# Designing a minibinder for a dodecin family protein

The target is a dodecin family protein from Natrialbaceae: MTAVKVIRVMGTSEESWEDAAHEAFREASQSVDDISGIRVENWTANVEDDEIVQYKATTEITFPVEH

The starting design is a 90-residue minibinder: SRIIMVAIVELEGGSKFVFRLKEDGSVAVTFYNSKGKAKPLDPPVQIESPAEFAAFMRNFARNTGKSFRLRIYRADGDDSNLELLEEESQ

Structure prediction before any mutation:
Amino acid sequence: MTAVKVIRVMGTSEESWEDAAHEAFREASQSVDDISGIRVENWTANVEDDEIVQYKATTEITFPVEH
Amino acid sequence: SRIIMVAIVELEGGSKFVFRLKEDGSVAVTFYNSKGKAKPLDPPVQIESPAEFAAFMRNFARNTGKSFRLRIYRADGDDSNLELLEEESQ
């Protein structure tokens, strides 16, 4: 296998950036078999009333191209 | 590991995020509420260069949905002597 495909998926969480990235992985798993890698490209957070209310992680998810 | 860059994102309302890029590529992150109470976040991420860190921080600040002031500094091992490299406000 000599090629992979990369897709960009955003995950969100009320708990952490780690959990947000994990949510992105779970979303991708619903449509893509055999995920081989995940890389966090960007984070951000929504802050309201002096608290973080949402963590966001934009991820690059890689998987092999099937023949 | 030595701190090589610091970025501070101050938000309307008085809260802020402080990002510390380490020499080994790891990032320490702390959120401070408007009263100065610290919440360490320390996500397991690697950032491979100062340029990548700066781009990451510009994107972070621009997407908080709030007015902000971003300041990015060069550090020399710790955060006691910071040299301002760039600043952006919105």

All structures and binding effects described here come from computation and are not laboratory measurements.

1. Could D42N give the binder a tighter hold on the target? No, the predicted hold stays similar. The binder's Asp42 lies in a loop and only grazes the target's Glu18, as does the asparagine that replaces it. Removing a negative charge near a glutamate could help in principle, but these side chains seem too far apart for it to matter. The starting design remains the best so far.

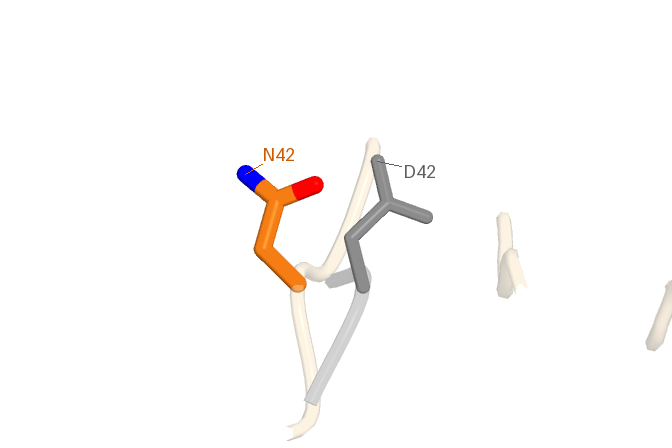
The D42N site, with the old side chain in gray and the new one in orange; target residues, blue in these close-ups, are too distant to appear here. Each close-up shows one of several predicted models, with close polar atoms joined by dashes; some don't hold up in repeat predictions, and the text doesn't count them.

2. True or false: the V29A variant would outperform the best design so far in binding the target. True, it is predicted to do so by a large margin. Val29, on the binder's third strand, rests against the target's Trp17, whereas alanine makes no lasting contact. The binder's Phe19 and Pro44 now reach Trp17, and its Val45 meets the target's Val40, although its Asn59 leaves the target's Asn42. The smaller side chain probably makes room for the tryptophan to settle among the surrounding binder residues. V29A is carried forward.

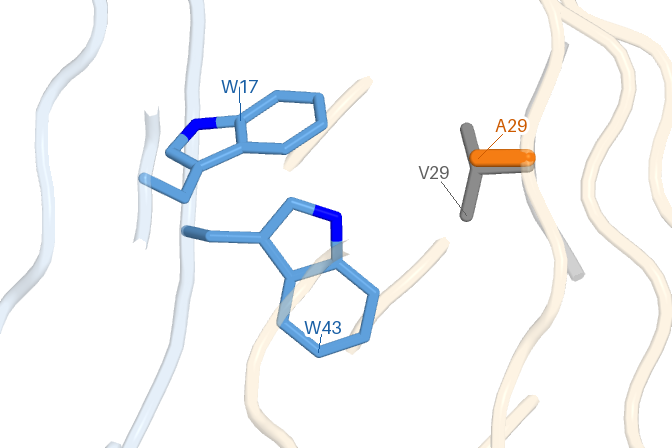
V29A shown with the target's Trp17 and Trp43.

3. How is binding affected by F19L? Negatively, with a large predicted loss. Phe19, on the binder's second strand, touches both Trp17 and Trp43 of the target, and leucine reaches only Trp43. The binder's Val45, Ile47 and Phe56 also lose contacts, while its Phe60 gains a backbone hydrogen bond to the target's Thr44. Leucine is hydrophobic too, but it seems to take a broad, flat ring to span the two tryptophans. Phe19 stays.

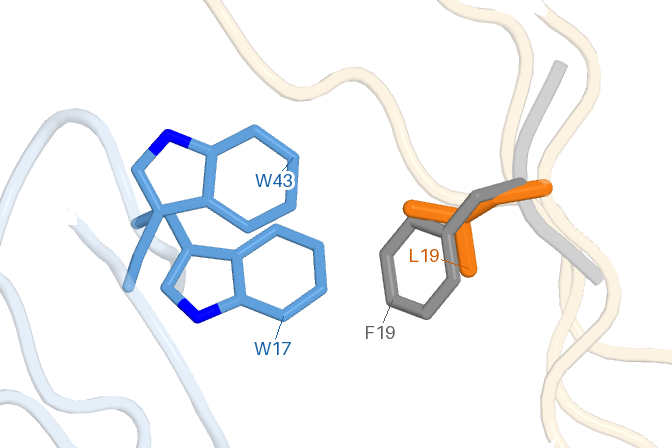
F19L shown with the target's Trp17 and Trp43.

4. Consider F17I. Does it raise, lower or preserve binding to the target? It lowers predicted binding sharply. Phe17, also on the binder's second strand, lies against the target's Val47 and Ile52. Isoleucine is shorter and branches near the backbone, and it makes no stable contact, which suggests that this hydrophobic patch requires the ring's reach. New contacts from the binder's Phe56 and Asn59 to the target's Asn42 do not make up the loss, so Phe17 is kept.

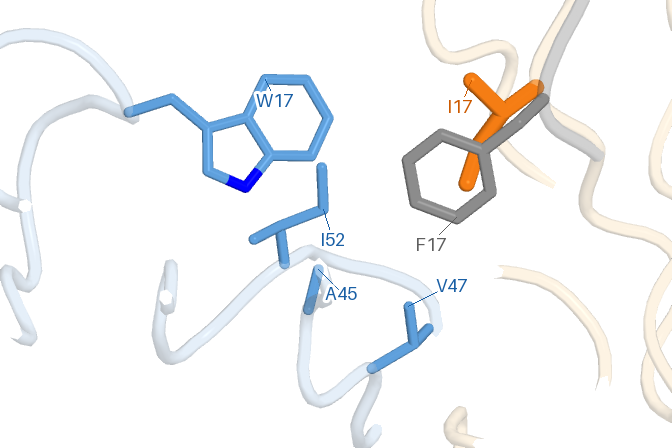
F17I shown with the target's Trp17, Ala45, Val47 and Ile52.

5. Does N63Y leave the binder's affinity intact? No, the computed affinity drops. Asn63, in the binder's helix, sits against the target's Thr44. Tyrosine does the same, and the binder's Phe17 even adds a contact with the target's Ala45, so the contacts do not explain the decline. A bulky ring may simply fit less well beside this small polar residue. The substitution is set aside.

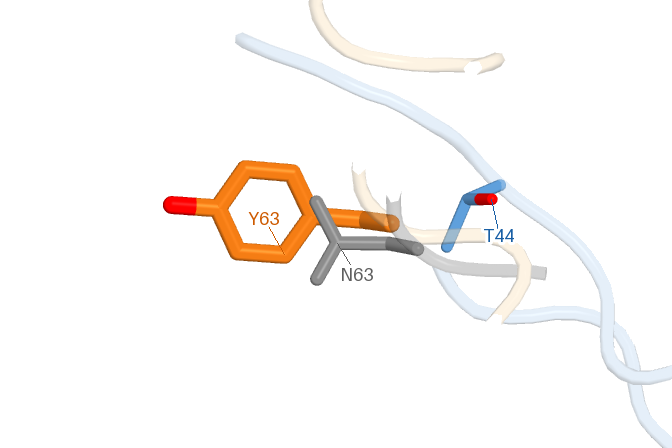
N63Y shown with the target's Thr44.

6. Could F56N give the binder a tighter hold on the target? Yes, the hold is predicted to be tighter. Phe56, in the binder's helix, presses against the target's Glu41 and Trp43, and asparagine keeps only the Trp43 contact. Elsewhere, the binder's Phe17 gains the target's Ala45, and its Phe31 loses the target's Asp50. One plausible reading is that a polar side chain is a better neighbor for the charged Glu41 than a nonpolar ring. The best design so far now carries V29A+F56N.

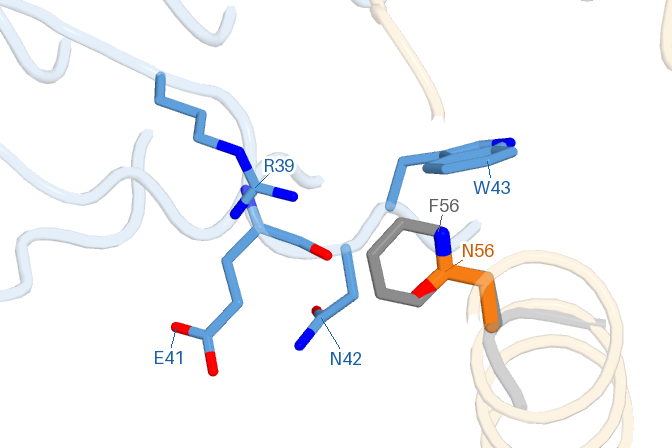
F56N shown with the target's Arg39, Glu41, Asn42 and Trp43.

7. True or false: the L11R variant would outperform the best design so far in binding the target. False, the two are predicted to tie. Leu11, on the binder's first strand, touches the target's Val47, and so does arginine, presumably through the nonpolar stem of its side chain. Among other shifts, the binder's Gln46 gains a backbone hydrogen bond to the target's Arg39 and its Lys66 leaves Val47. With no net benefit, Leu11 stays.

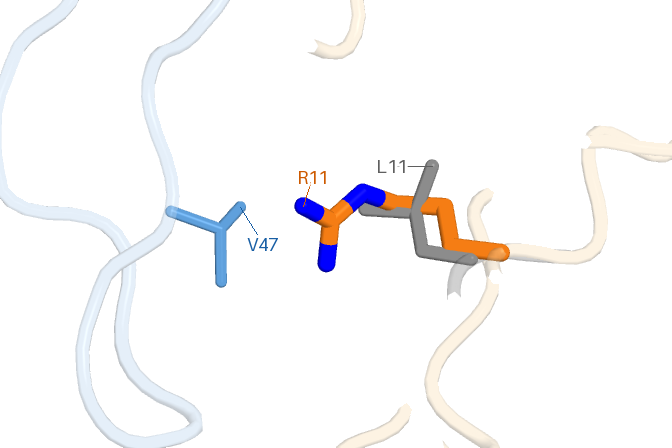
L11R shown with the target's Val47.

8. How is binding affected by P43F? Negatively, according to the prediction. Pro43, in a binder loop, nestles against the target's Trp17 and Trp43. Phenylalanine touches both as well, but the binder's Phe19 loses its contact with each. The new ring probably crowds out the one already there, and the loop also gives up proline's rigidity. Although the binder's Phe17 now reaches Trp17 and its Pro44 reaches Trp43, the exchange appears to be a poor one, and Pro43 is retained.

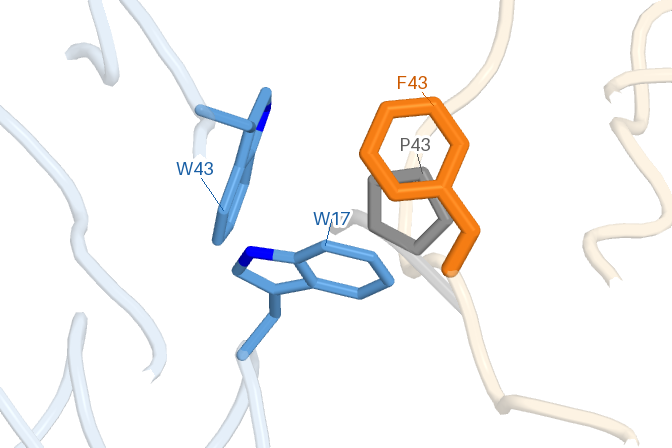
P43F shown with the target's Trp17 and Trp43.

9. Consider S15D. Does it raise, lower or preserve binding to the target? It preserves binding in the model. Ser15, on the binder's second strand, only skims the target's Val47 and Asp50. Aspartate makes fuller contact with Val47 but brings its negative charge close to that of Asp50, and the binder's Phe17 slips off the target's Ala45. These effects may cancel, or each may be small. The design keeps Ser15.

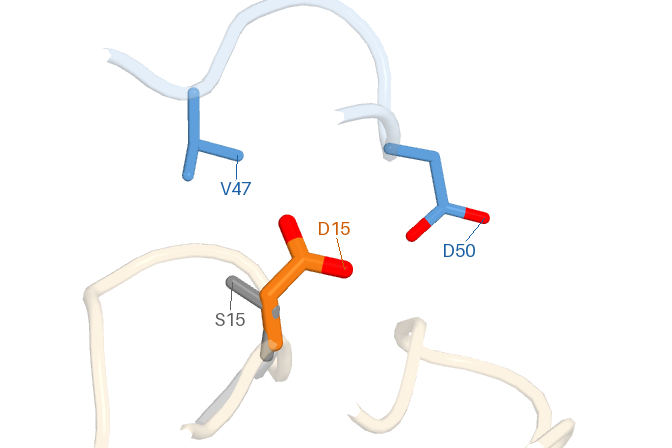
S15D shown with the target's Val47 and Asp50.

10. Does K39E leave the binder's affinity intact? Yes, the predicted affinity is intact. Lys39, on the binder's fourth strand, forms a hydrogen bond with the target's Tyr55. Glutamate loses that bond and only brushes the target's Ile52 and Tyr55, and the binder's Leu41 also comes away from Tyr55. The bond seems to be worth little, as is common where water can supply a replacement partner. K39E is not carried forward.

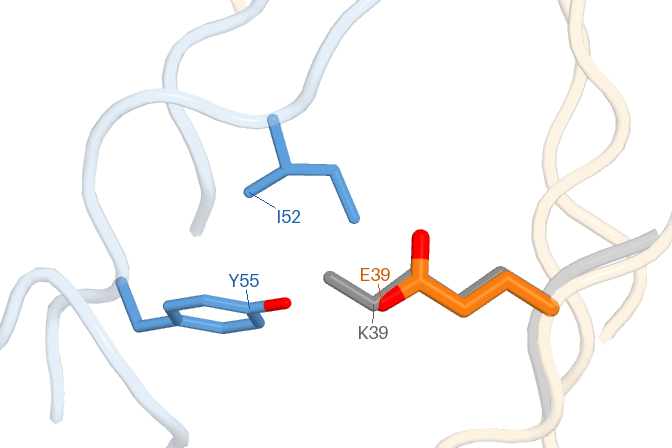
K39E shown with the target's Ile52 and Tyr55.

11. Could L41I give the binder a tighter hold on the target? No, the modelled hold is much the same. Leu41, on the binder's fourth strand, fits against the target's Trp17, Ile52 and Tyr55. Isoleucine meets the same residues and leaves the other contacts unchanged. This spot appears to accept either branching pattern in a hydrophobic side chain of this size. Leu41 remains.

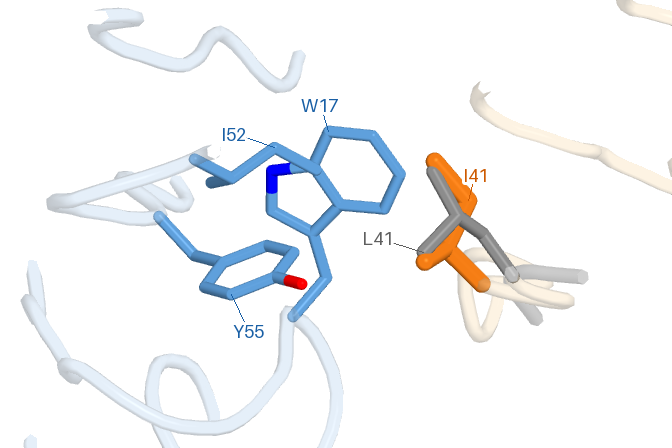
L41I shown with the target's Trp17, Ile52 and Tyr55.

12. True or false: the N56R variant would outperform the best design so far in binding the target. False, they come out level in the prediction. The binder's Asn56 touches the target's Trp43. Arginine keeps that contact, lies along the target's Glu41 and forms a hydrogen bond to its backbone, but also approaches the target's positively charged Arg39, which may offset the gains. Since a long side chain does as well as a short one, the earlier benefit of replacing phenylalanine may owe more to polarity than to size. Asn56 stays.

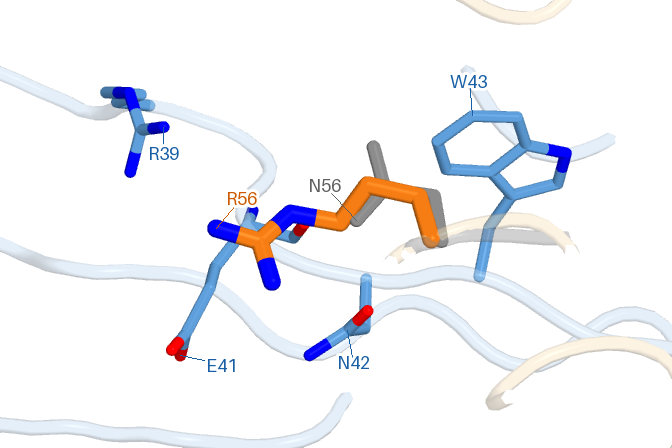
N56R shown with the target's Arg39, Glu41, Asn42 and Trp43.

13. How is binding affected by K66S? Hardly at all, as computed. Lys66, in the loop after the binder's helix, leans on the target's Val47, which the short serine scarcely reaches. Meanwhile, the binder's Phe60 and Thr64 gain backbone hydrogen bonds to the target's Thr44 and Asn46, respectively. Either these compensate or the lysine contact was minor to begin with. The best design so far is unchanged.

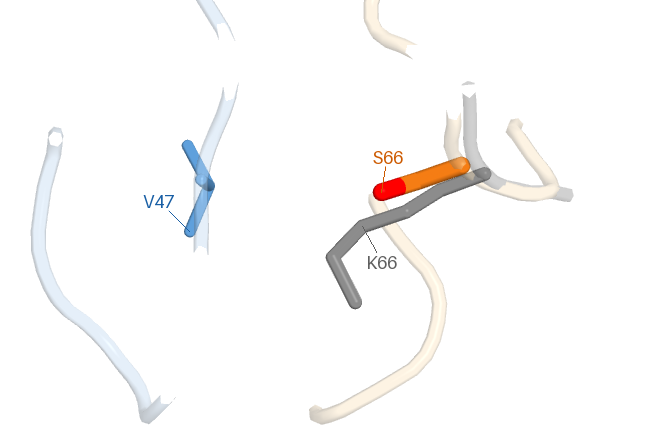
K66S shown with the target's Val47.

14. Consider F31L. Does it raise, lower or preserve binding to the target? It is predicted to preserve binding. Phe31, on the binder's third strand, covers the target's Val47, Glu51 and Ile52, while leucine retains only Ile52. Other contacts rearrange: the binder's Phe19 leaves the target's Trp17, for example, and its Thr64 forms a hydrogen bond between its own backbone and that of Val47. The gains may balance the losses, but this ring looks easier to replace than the binder's Phe17 or Phe19. With nothing gained overall, Phe31 is kept.

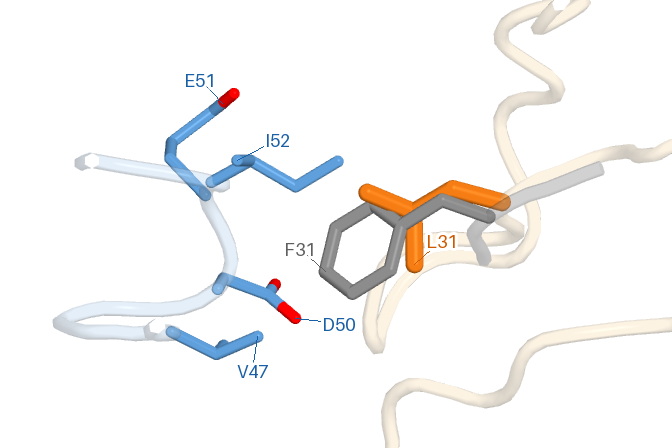
F31L shown with the target's Val47, Asp50, Glu51 and Ile52.

15. Does E52W leave the binder's affinity intact? Yes, affinity is expected to hold steady. Glu52, in the binder's helix, forms a salt bridge with the target's Arg39. Tryptophan gives this up and makes only glancing contact, while the binder's Asn56 gains a hydrogen bond to the backbone of the target's Glu41. The salt bridge appears dispensable, perhaps because water weakens the attraction or the new bond stands in for it. E52W is not adopted.

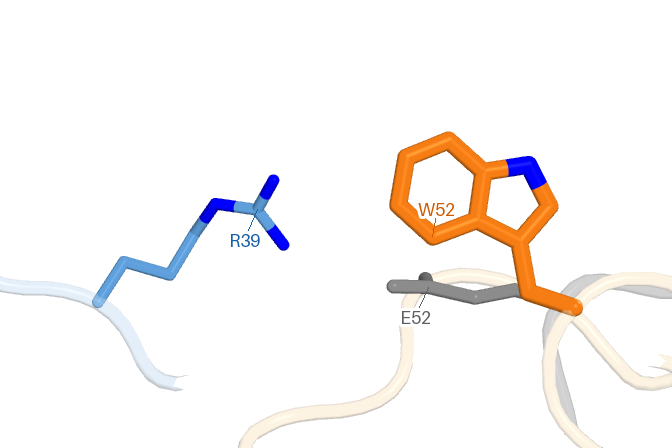
E52W shown with the target's Arg39.

16. Could L11H give the binder a tighter hold on the target? No, the computed hold stays similar. Histidine largely gives up the contact that the binder's Leu11 makes with the target's Val47, and other contacts are unaffected. As leucine, arginine and histidine all perform alike here, this position probably contributes little to binding. Leu11 again remains.

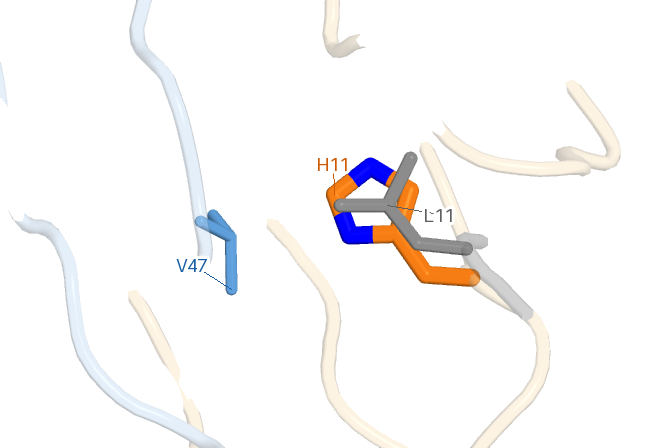
L11H shown with the target's Val47.

17. True or false: the N33H variant would outperform the best design so far in binding the target. False, the prediction is a tie. Asn33, on the binder's third strand, sits against the target's Asp50. Histidine keeps that contact and adds a hydrogen bond to the target's Glu51. However, the binder's Phe31 shifts from Glu51 to Asp50, and its Phe17 loses the target's Ala45. Either polar residue seems to suit this acidic patch, and Asn33 stays.

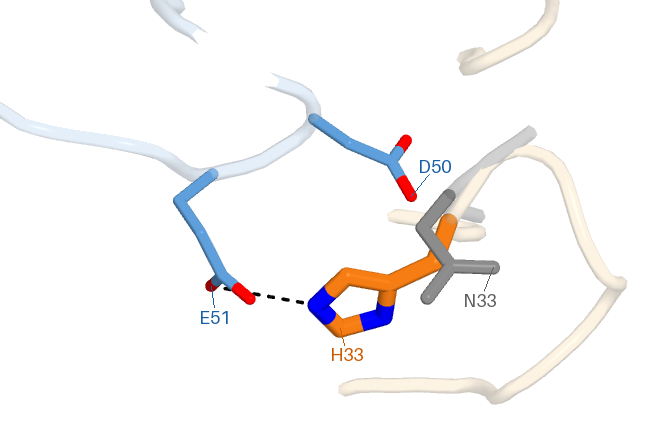
N33H shown with the target's Asp50 and Glu51.

The best design overall is V29A+F56N, which has a confidently modelled interface and is predicted to bind far better than the starting design.

Its sequence is: SRIIMVAIVELEGGSKFVFRLKEDGSVAATFYNSKGKAKPLDPPVQIESPAEFAANMRNFARNTGKSFRLRIYRADGDDSNLELLEEESQ

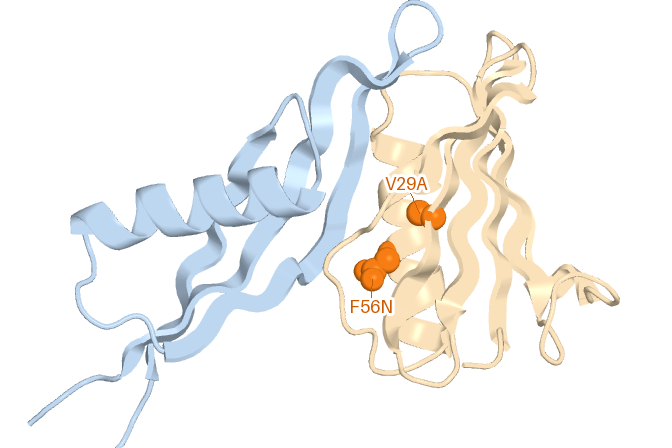
The final complex, with the target in pale blue, the binder in pale orange and the side chains that differ from the start as orange spheres.

What does this target want from a binder? The predictions favor a close, uncrowded hydrophobic fit around its Trp17 and Trp43 and over its Val47 and Ile52. On the binder, that means phenylalanine at position 19 to span the tryptophans and phenylalanine at position 17 to reach the valine and isoleucine. Position 29 does best with a small alanine, position 43 with proline, and position 41 with either leucine or isoleucine. The binder's Phe60 also lies across both tryptophans, though its importance was not tested.

Along the binder's helix, the predictions favor a polar side chain at position 56, where asparagine and arginine do equally well, and asparagine over tyrosine at position 63. The substitutions tried at binder positions 11, 15, 31, 33, 39, 42, 52 and 66 make little predicted difference, even when they add a hydrogen bond or remove a salt bridge. The changes to avoid are replacing the rings at 17 and 19 with smaller aliphatic side chains, restoring valine's bulk at 29, and placing large aromatic residues at 43, 56 or 63.